Changing a Minibinder Against a RelE/ParE Family Toxin

A tryptophan set in a loop is the most distinctive residue of this binding site. It belongs to a RelE/ParE family toxin of a type II toxin-antitoxin system from the TACK group, and beside it runs a helix bearing both nonpolar and charged side chains.

Target sequence: MDYEKFCSQILDADPKIRFATVYDEWAARVGGGMREGLKNLLSDHAEKELVNLSILDWKARKDMSKWLGKTIYTLGEYDKVKRFSFYLGDDHLLLVSSEKDNDTNTVVDEVIRLYYENQDKKS

Starting minibinder, 88 residues: PTKEEILEAAERIAREVSEAVARDKARILREAASESDAERRIASSDQKGEILHDLLDRVAREARAGADLDLLEYELNVIADFRDRIAD

A model of the two together, with the target as the first chain:
């Protein structure tokens, strides 16, 4: 999958999305970033630390999947932003940040639609 | 587990991560098809080590700060599983 294109499409689909970045299972960035002209509210160090923690969290989610099924996404809603974690297959994590006043279901539906369009390789 | 046991395990696993990276890099240098292949694979191996060291530093900080020791032990076990996959 072309993760740079995927992340670019996410940003283009919703102007209230602040960033969209894909990381592999070792927390290495494989595509995406901040919307041009915006600065991340988190420092680079804080963002890296949160992404590195996804390694620990993902193992726990895989362990729970025998009872709950696979994690589709999680949402952290803060006073200033919404941060989504989408679990792409077994080996990639998409982080999406949006303005607080953005509609949660709209973000989720748009991201999932774009993901499946890119999985079809011809879309 | 006790705080001392968690801190000791974090230090031991950190040494094991450094050793696994060193072994992986030595193997890469012996087996690589080209210099550019070796450079890419060494950078990847170093990055894996750096991430695991960052996580281990966090476990140690959380242990000193009084975090849940059972949770930290679980996290150490996850980090050790990743240590074993450095050469993959």

All structures and binding effects described here, however plausible, are computed and have not been measured.

The binder meets the target with its second and third helices. Its Lys48, Leu52 and Phe82 gather around the target's Trp26, while its Ile51, Leu55 and Val78 lie against the helical surface. Its Asp54, Arg58, Arg61 and Arg85 form salt bridges to the target. Each mutant is made from the best design so far and compared with it.

The first mutant changes the binder's Leu55 to Ile, in helix 2, and predicted affinity decreases. Leucine lies against the target's Asn52, Leu53, Ile55 and Leu56, whereas the mutant cannot be placed reliably on the target. Isoleucine has the same volume but branches closer to the backbone, so it probably fits this surface less well. Leucine stays.

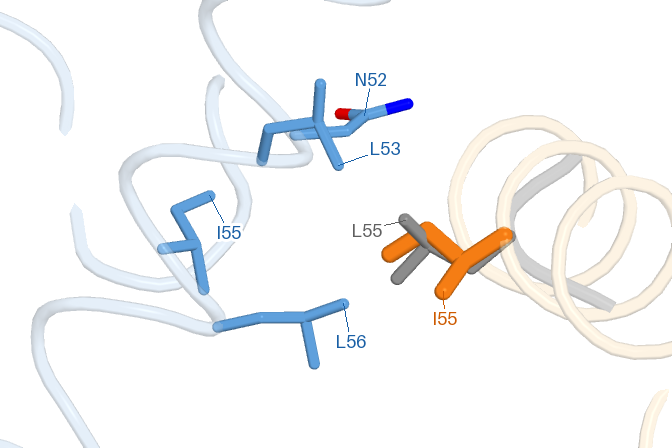
Leu55 to Ile, with the old side chain in gray, the new one in orange, and the target's Asn52, Leu53, Ile55 and Leu56 in blue. Each close-up shows one of several predicted models, with close polar atoms joined by dashes; a bond that most other predictions lack is treated as absent in the text.

Changing the binder's Lys48 to Met, in the same helix, has a strongly negative predicted effect. Lysine rests against the target's Trp26, and with methionine the binding arrangement becomes uncertain. Both side chains are long and flexible, so the loss may lie in the positive charge, which can interact favorably with an aromatic ring. The change is dropped.

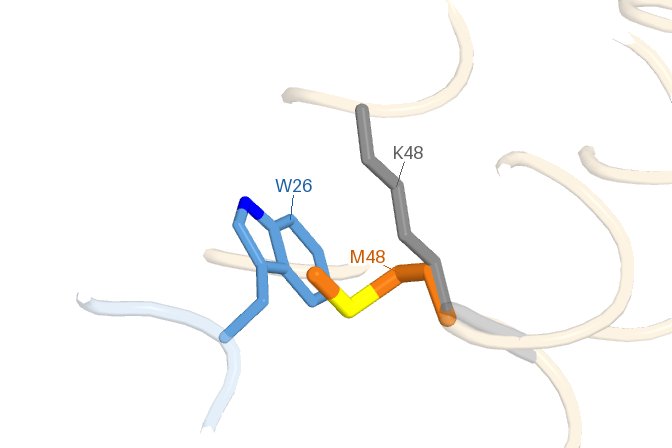
Lys48 to Met beside the target's Trp26, with the mutant superimposed on the earlier design's pose.

With the binder's Asp54 to Ile, also in helix 2, predicted binding is reduced. Aspartate forms a salt bridge with the target's Lys48, which a hydrocarbon side chain cannot do. That loss is a likely cause, although the mutant gives no dependable model of the complex. Aspartate is retained.

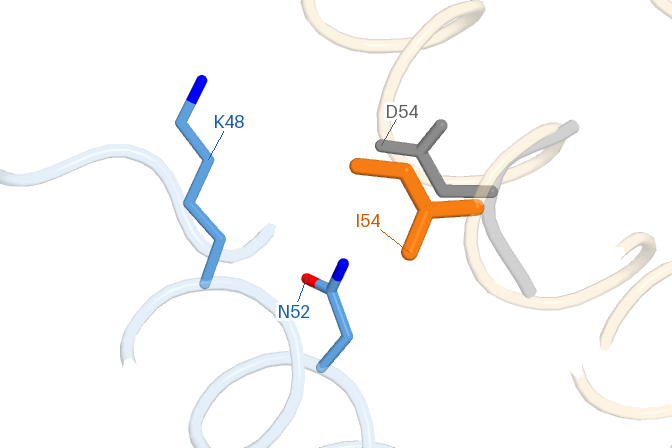
Asp54 to Ile, with the target's Lys48 and Asn52.

At the same position, Asp54 to Pro is expected to reduce affinity. Again the bound structure is uncertain. Proline cannot pair with the target's Lys48, and because it lacks a backbone amide hydrogen it may also disturb helix 2. It is not kept.

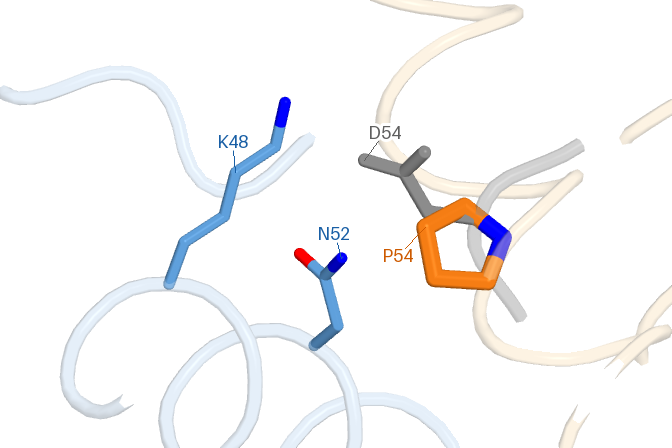
Asp54 to Pro, with the target's Lys48 and Asn52.

When the binder's Ser44 is changed to Arg, earlier in helix 2, predicted affinity increases. Serine makes no consistent contact, but arginine forms a salt bridge with the target's Asp24 and lies against its Trp26. Length and positive charge together seem to suit an acid next to an aromatic ring. Although the binder's Ile79 loses contact with the target's Leu56, this becomes the best design so far.

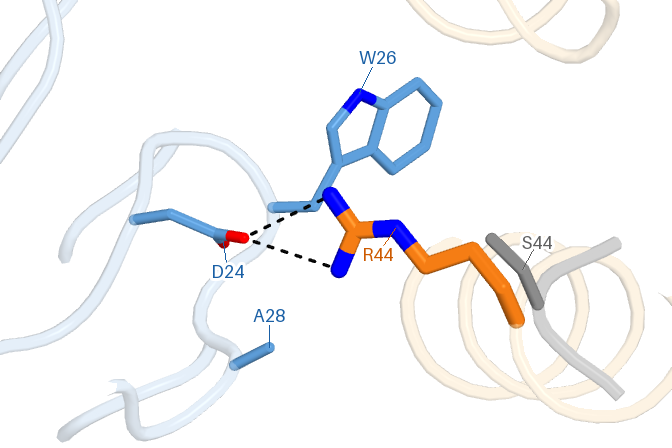
Ser44 to Arg, with the target's Asp24, Trp26 and Ala28.

In binder helix 3, the predicted effect of Val78 to Lys is negative. Valine sits against the target's Leu56 and Lys59, and lysine trades those contacts for a salt bridge with the target's Asp63. The binder's Phe82 gains contact with Lys59, but its Arg85 comes close to that same positive residue, and its Leu55 parts from the target's Ile55. The new ion pair apparently does not repay the lost packing, and valine stays.

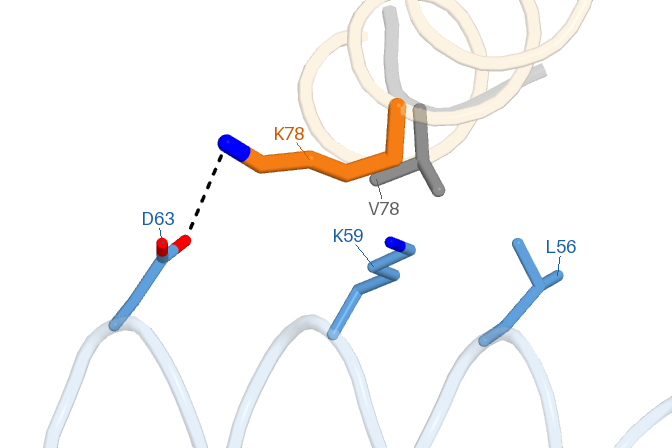
Val78 to Lys, with the target's Leu56, Lys59 and Asp63.

Gln47 to Met, in binder helix 2, decreases predicted affinity. Glutamine only grazes the target's Ala28, while methionine settles against it. Farther along the helix, however, the binder's Arg61 loses its salt bridge with the target's Glu49. These contacts do not clearly explain the result, and glutamine is kept.

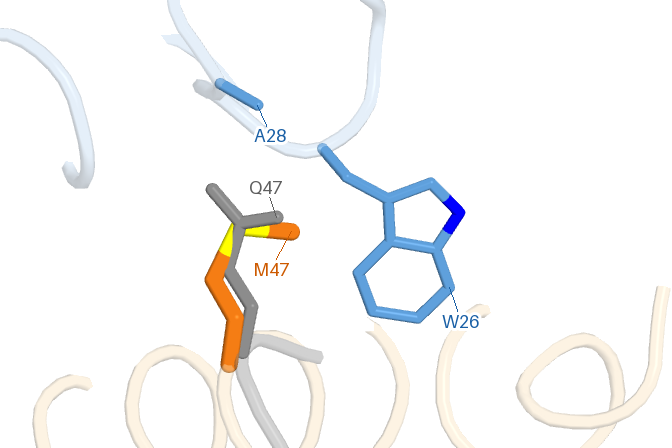
Gln47 to Met, with the target's Trp26 and Ala28.

Tyr74 to Ser, in binder helix 3, leaves predicted binding essentially unchanged. Tyrosine covers the target's Ala60 and hydrogen bonds to its Asp63, whereas serine merely brushes its Lys59. The tyrosine's contacts therefore seem to add little overall. With no gain from the change, tyrosine remains.

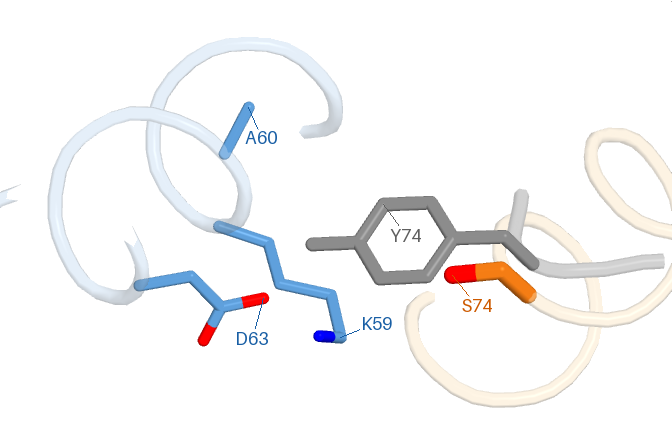
Tyr74 to Ser, with the target's Lys59, Ala60 and Asp63.

For the binder's Asp54 to Asn, the predicted effect is negative. In the best design so far, aspartate both pairs with the target's Lys48 and hydrogen bonds to its Asn52. Asparagine, similar in shape but neutral, keeps only a faint contact with Asn52. Taken with isoleucine and proline, this suggests that the negative charge matters, and aspartate stays.

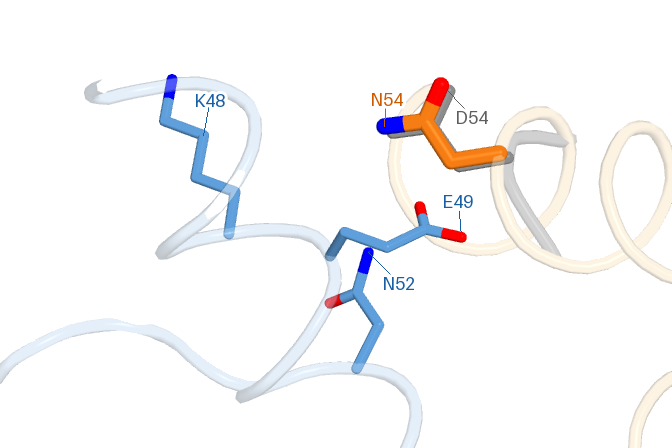
Asp54 to Asn, with the target's Lys48, Glu49 and Asn52.

Changing Ile51 to Phe, in binder helix 2, is expected to enhance affinity greatly. Isoleucine contacts only the target's Asn52, while phenylalanine reaches Trp26, Ala27, Asn52 and Ile55. The larger ring probably fills space between the target's loop and helix. Nearby, the binder's Gln47 gains a hydrogen bond to the backbone of Trp26, its Arg85 comes to lie against that tryptophan, and its Phe82 meets the target's Lys59. The binder's Leu55 gives up contact with the target's Ile55. Phe51 is carried forward with Arg44.

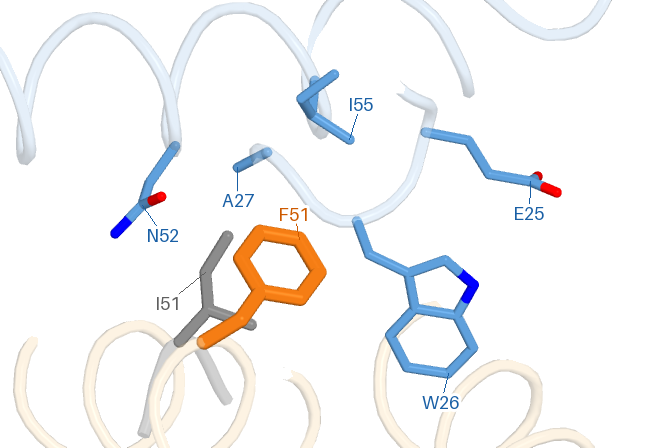
Ile51 to Phe, with the target's Glu25, Trp26, Ala27, Asn52 and Ile55.

At the neighboring binder position, Leu52 to Phe sharply reduces predicted binding. Either side chain contacts the target's Trp26, but in the mutant the binder's Ile86 no longer does. New contacts with the target's Glu25, Ala28 and Ala60 appear elsewhere without compensating. One interpretation is that the extra bulk crowds an already well enclosed tryptophan. Leucine is retained.

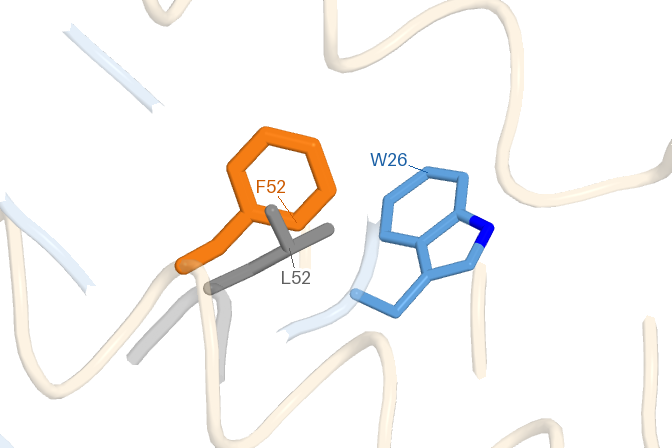
Leu52 to Phe, with the target's Trp26.

With Ser18 to Asp, in binder helix 1, predicted affinity stays about level. Neither residue makes a lasting contact with the target, which fits that outcome. Two contacts lapse elsewhere at no evident cost, those of the binder's Val78 with the target's Leu56 and of the binder's Arg85 with the target's Trp26. Serine stays.

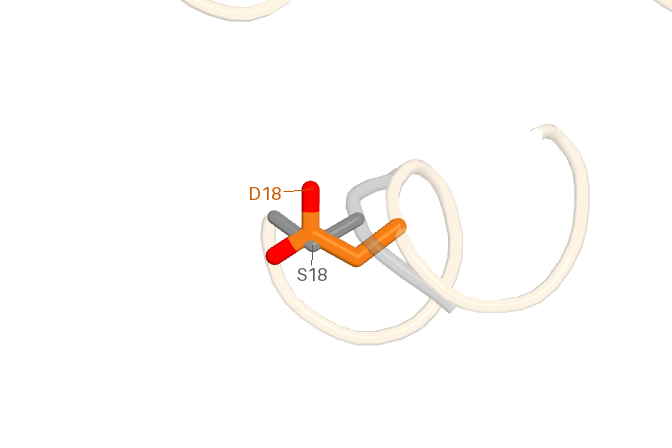
Ser18 to Asp, with no target residue near enough to be shown.

Arg61 to Glu, in binder helix 2, has a roughly neutral predicted effect. Arginine forms a salt bridge with the target's Glu49, and glutamate finds no regular partner. Since even charge reversal is tolerated, this pair probably contributes little, unlike the one made by the binder's Asp54. The change is not adopted.

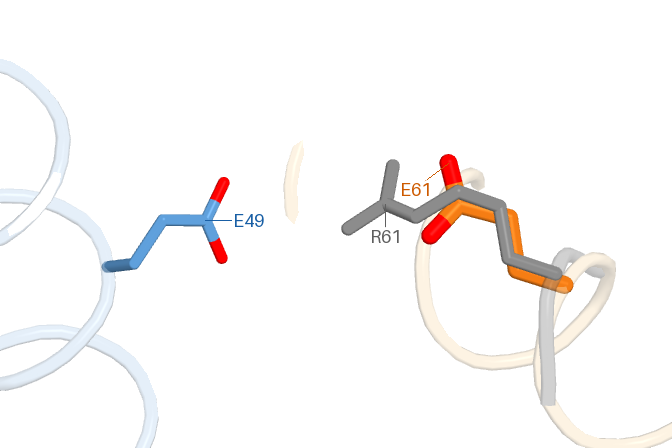
Arg61 to Glu, with the target's Glu49.

One turn back along that helix, Arg58 to Tyr improves predicted binding. By this stage the arginine lies against the target's Leu53 without its original salt bridge to Glu49, and tyrosine contacts the same leucine. The contacts alone do not explain the gain, but a neutral ring may suit a nonpolar neighbor better than an unpaired charge does. Tyr58 joins the best design so far.

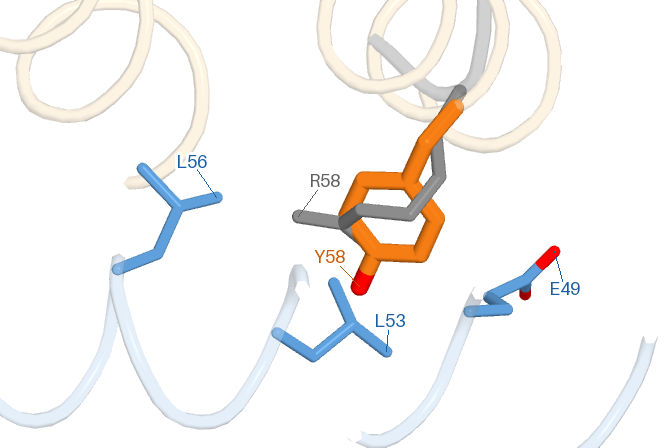
Arg58 to Tyr, with the target's Glu49, Leu53 and Leu56.

After Ile86 to Leu, in the loop at the binder's end, predicted binding is about the same. Both isomers touch the target's Trp26, so the exact branching seems unimportant here, in contrast to binder position 55. Isoleucine remains.

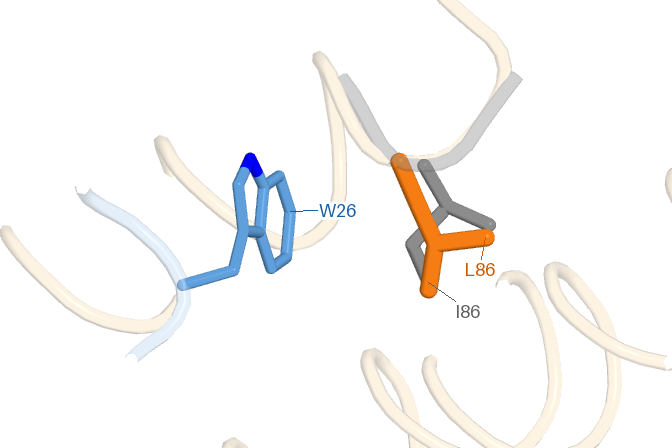
Ile86 to Leu, with the target's Trp26.

Changing the binder's Tyr58 to His makes little difference to predicted affinity. Histidine rests on the target's Leu53 as tyrosine does, consistent with a position that favors a flat, largely uncharged ring. Tyrosine is kept.

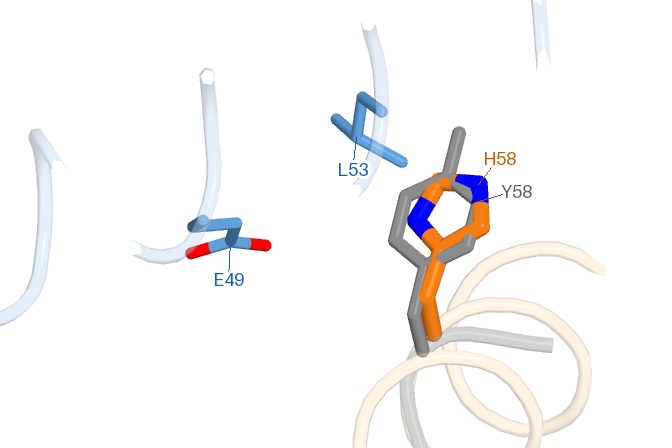
Tyr58 to His, with the target's Glu49 and Leu53.

The best design overall combines Ser44 to Arg, Ile51 to Phe and Arg58 to Tyr. Its predicted binding is greatly improved over the start, and its interface is modelled with confidence.

Final sequence: PTKEEILEAAERIAREVSEAVARDKARILREAASESDAERRIARSDQKGEFLHDLLDYVAREARAGADLDLLEYELNVIADFRDRIAD

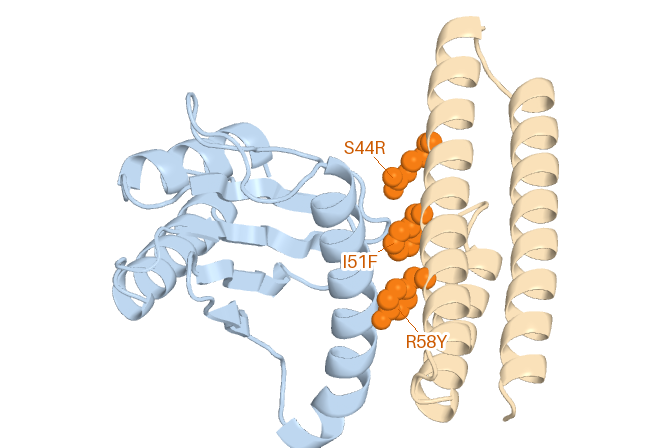
The final complex, with the target in pale blue, the binder in pale orange, and the side chains that differ from the start as orange spheres.

Against this target, the predictions favor a binder that surrounds Trp26 and connects it to the adjacent helical surface. On the binder, that means long, positive side chains at positions 44 and 48, phenylalanine at 51, and leucine at 52. Along the target's helix they favor a negative charge at binder position 54, leucine at 55, a ring at 58, and nonpolar valine over lysine at 78. Glutamine is preferred to methionine at 47, while positions 18, 61, 74 and 86 tolerate the changes tried. The predictions weigh against removing the charge at 48 or 54, adding bulk at 52, moving the branch at 55, or trading the packing at 78 for a salt bridge.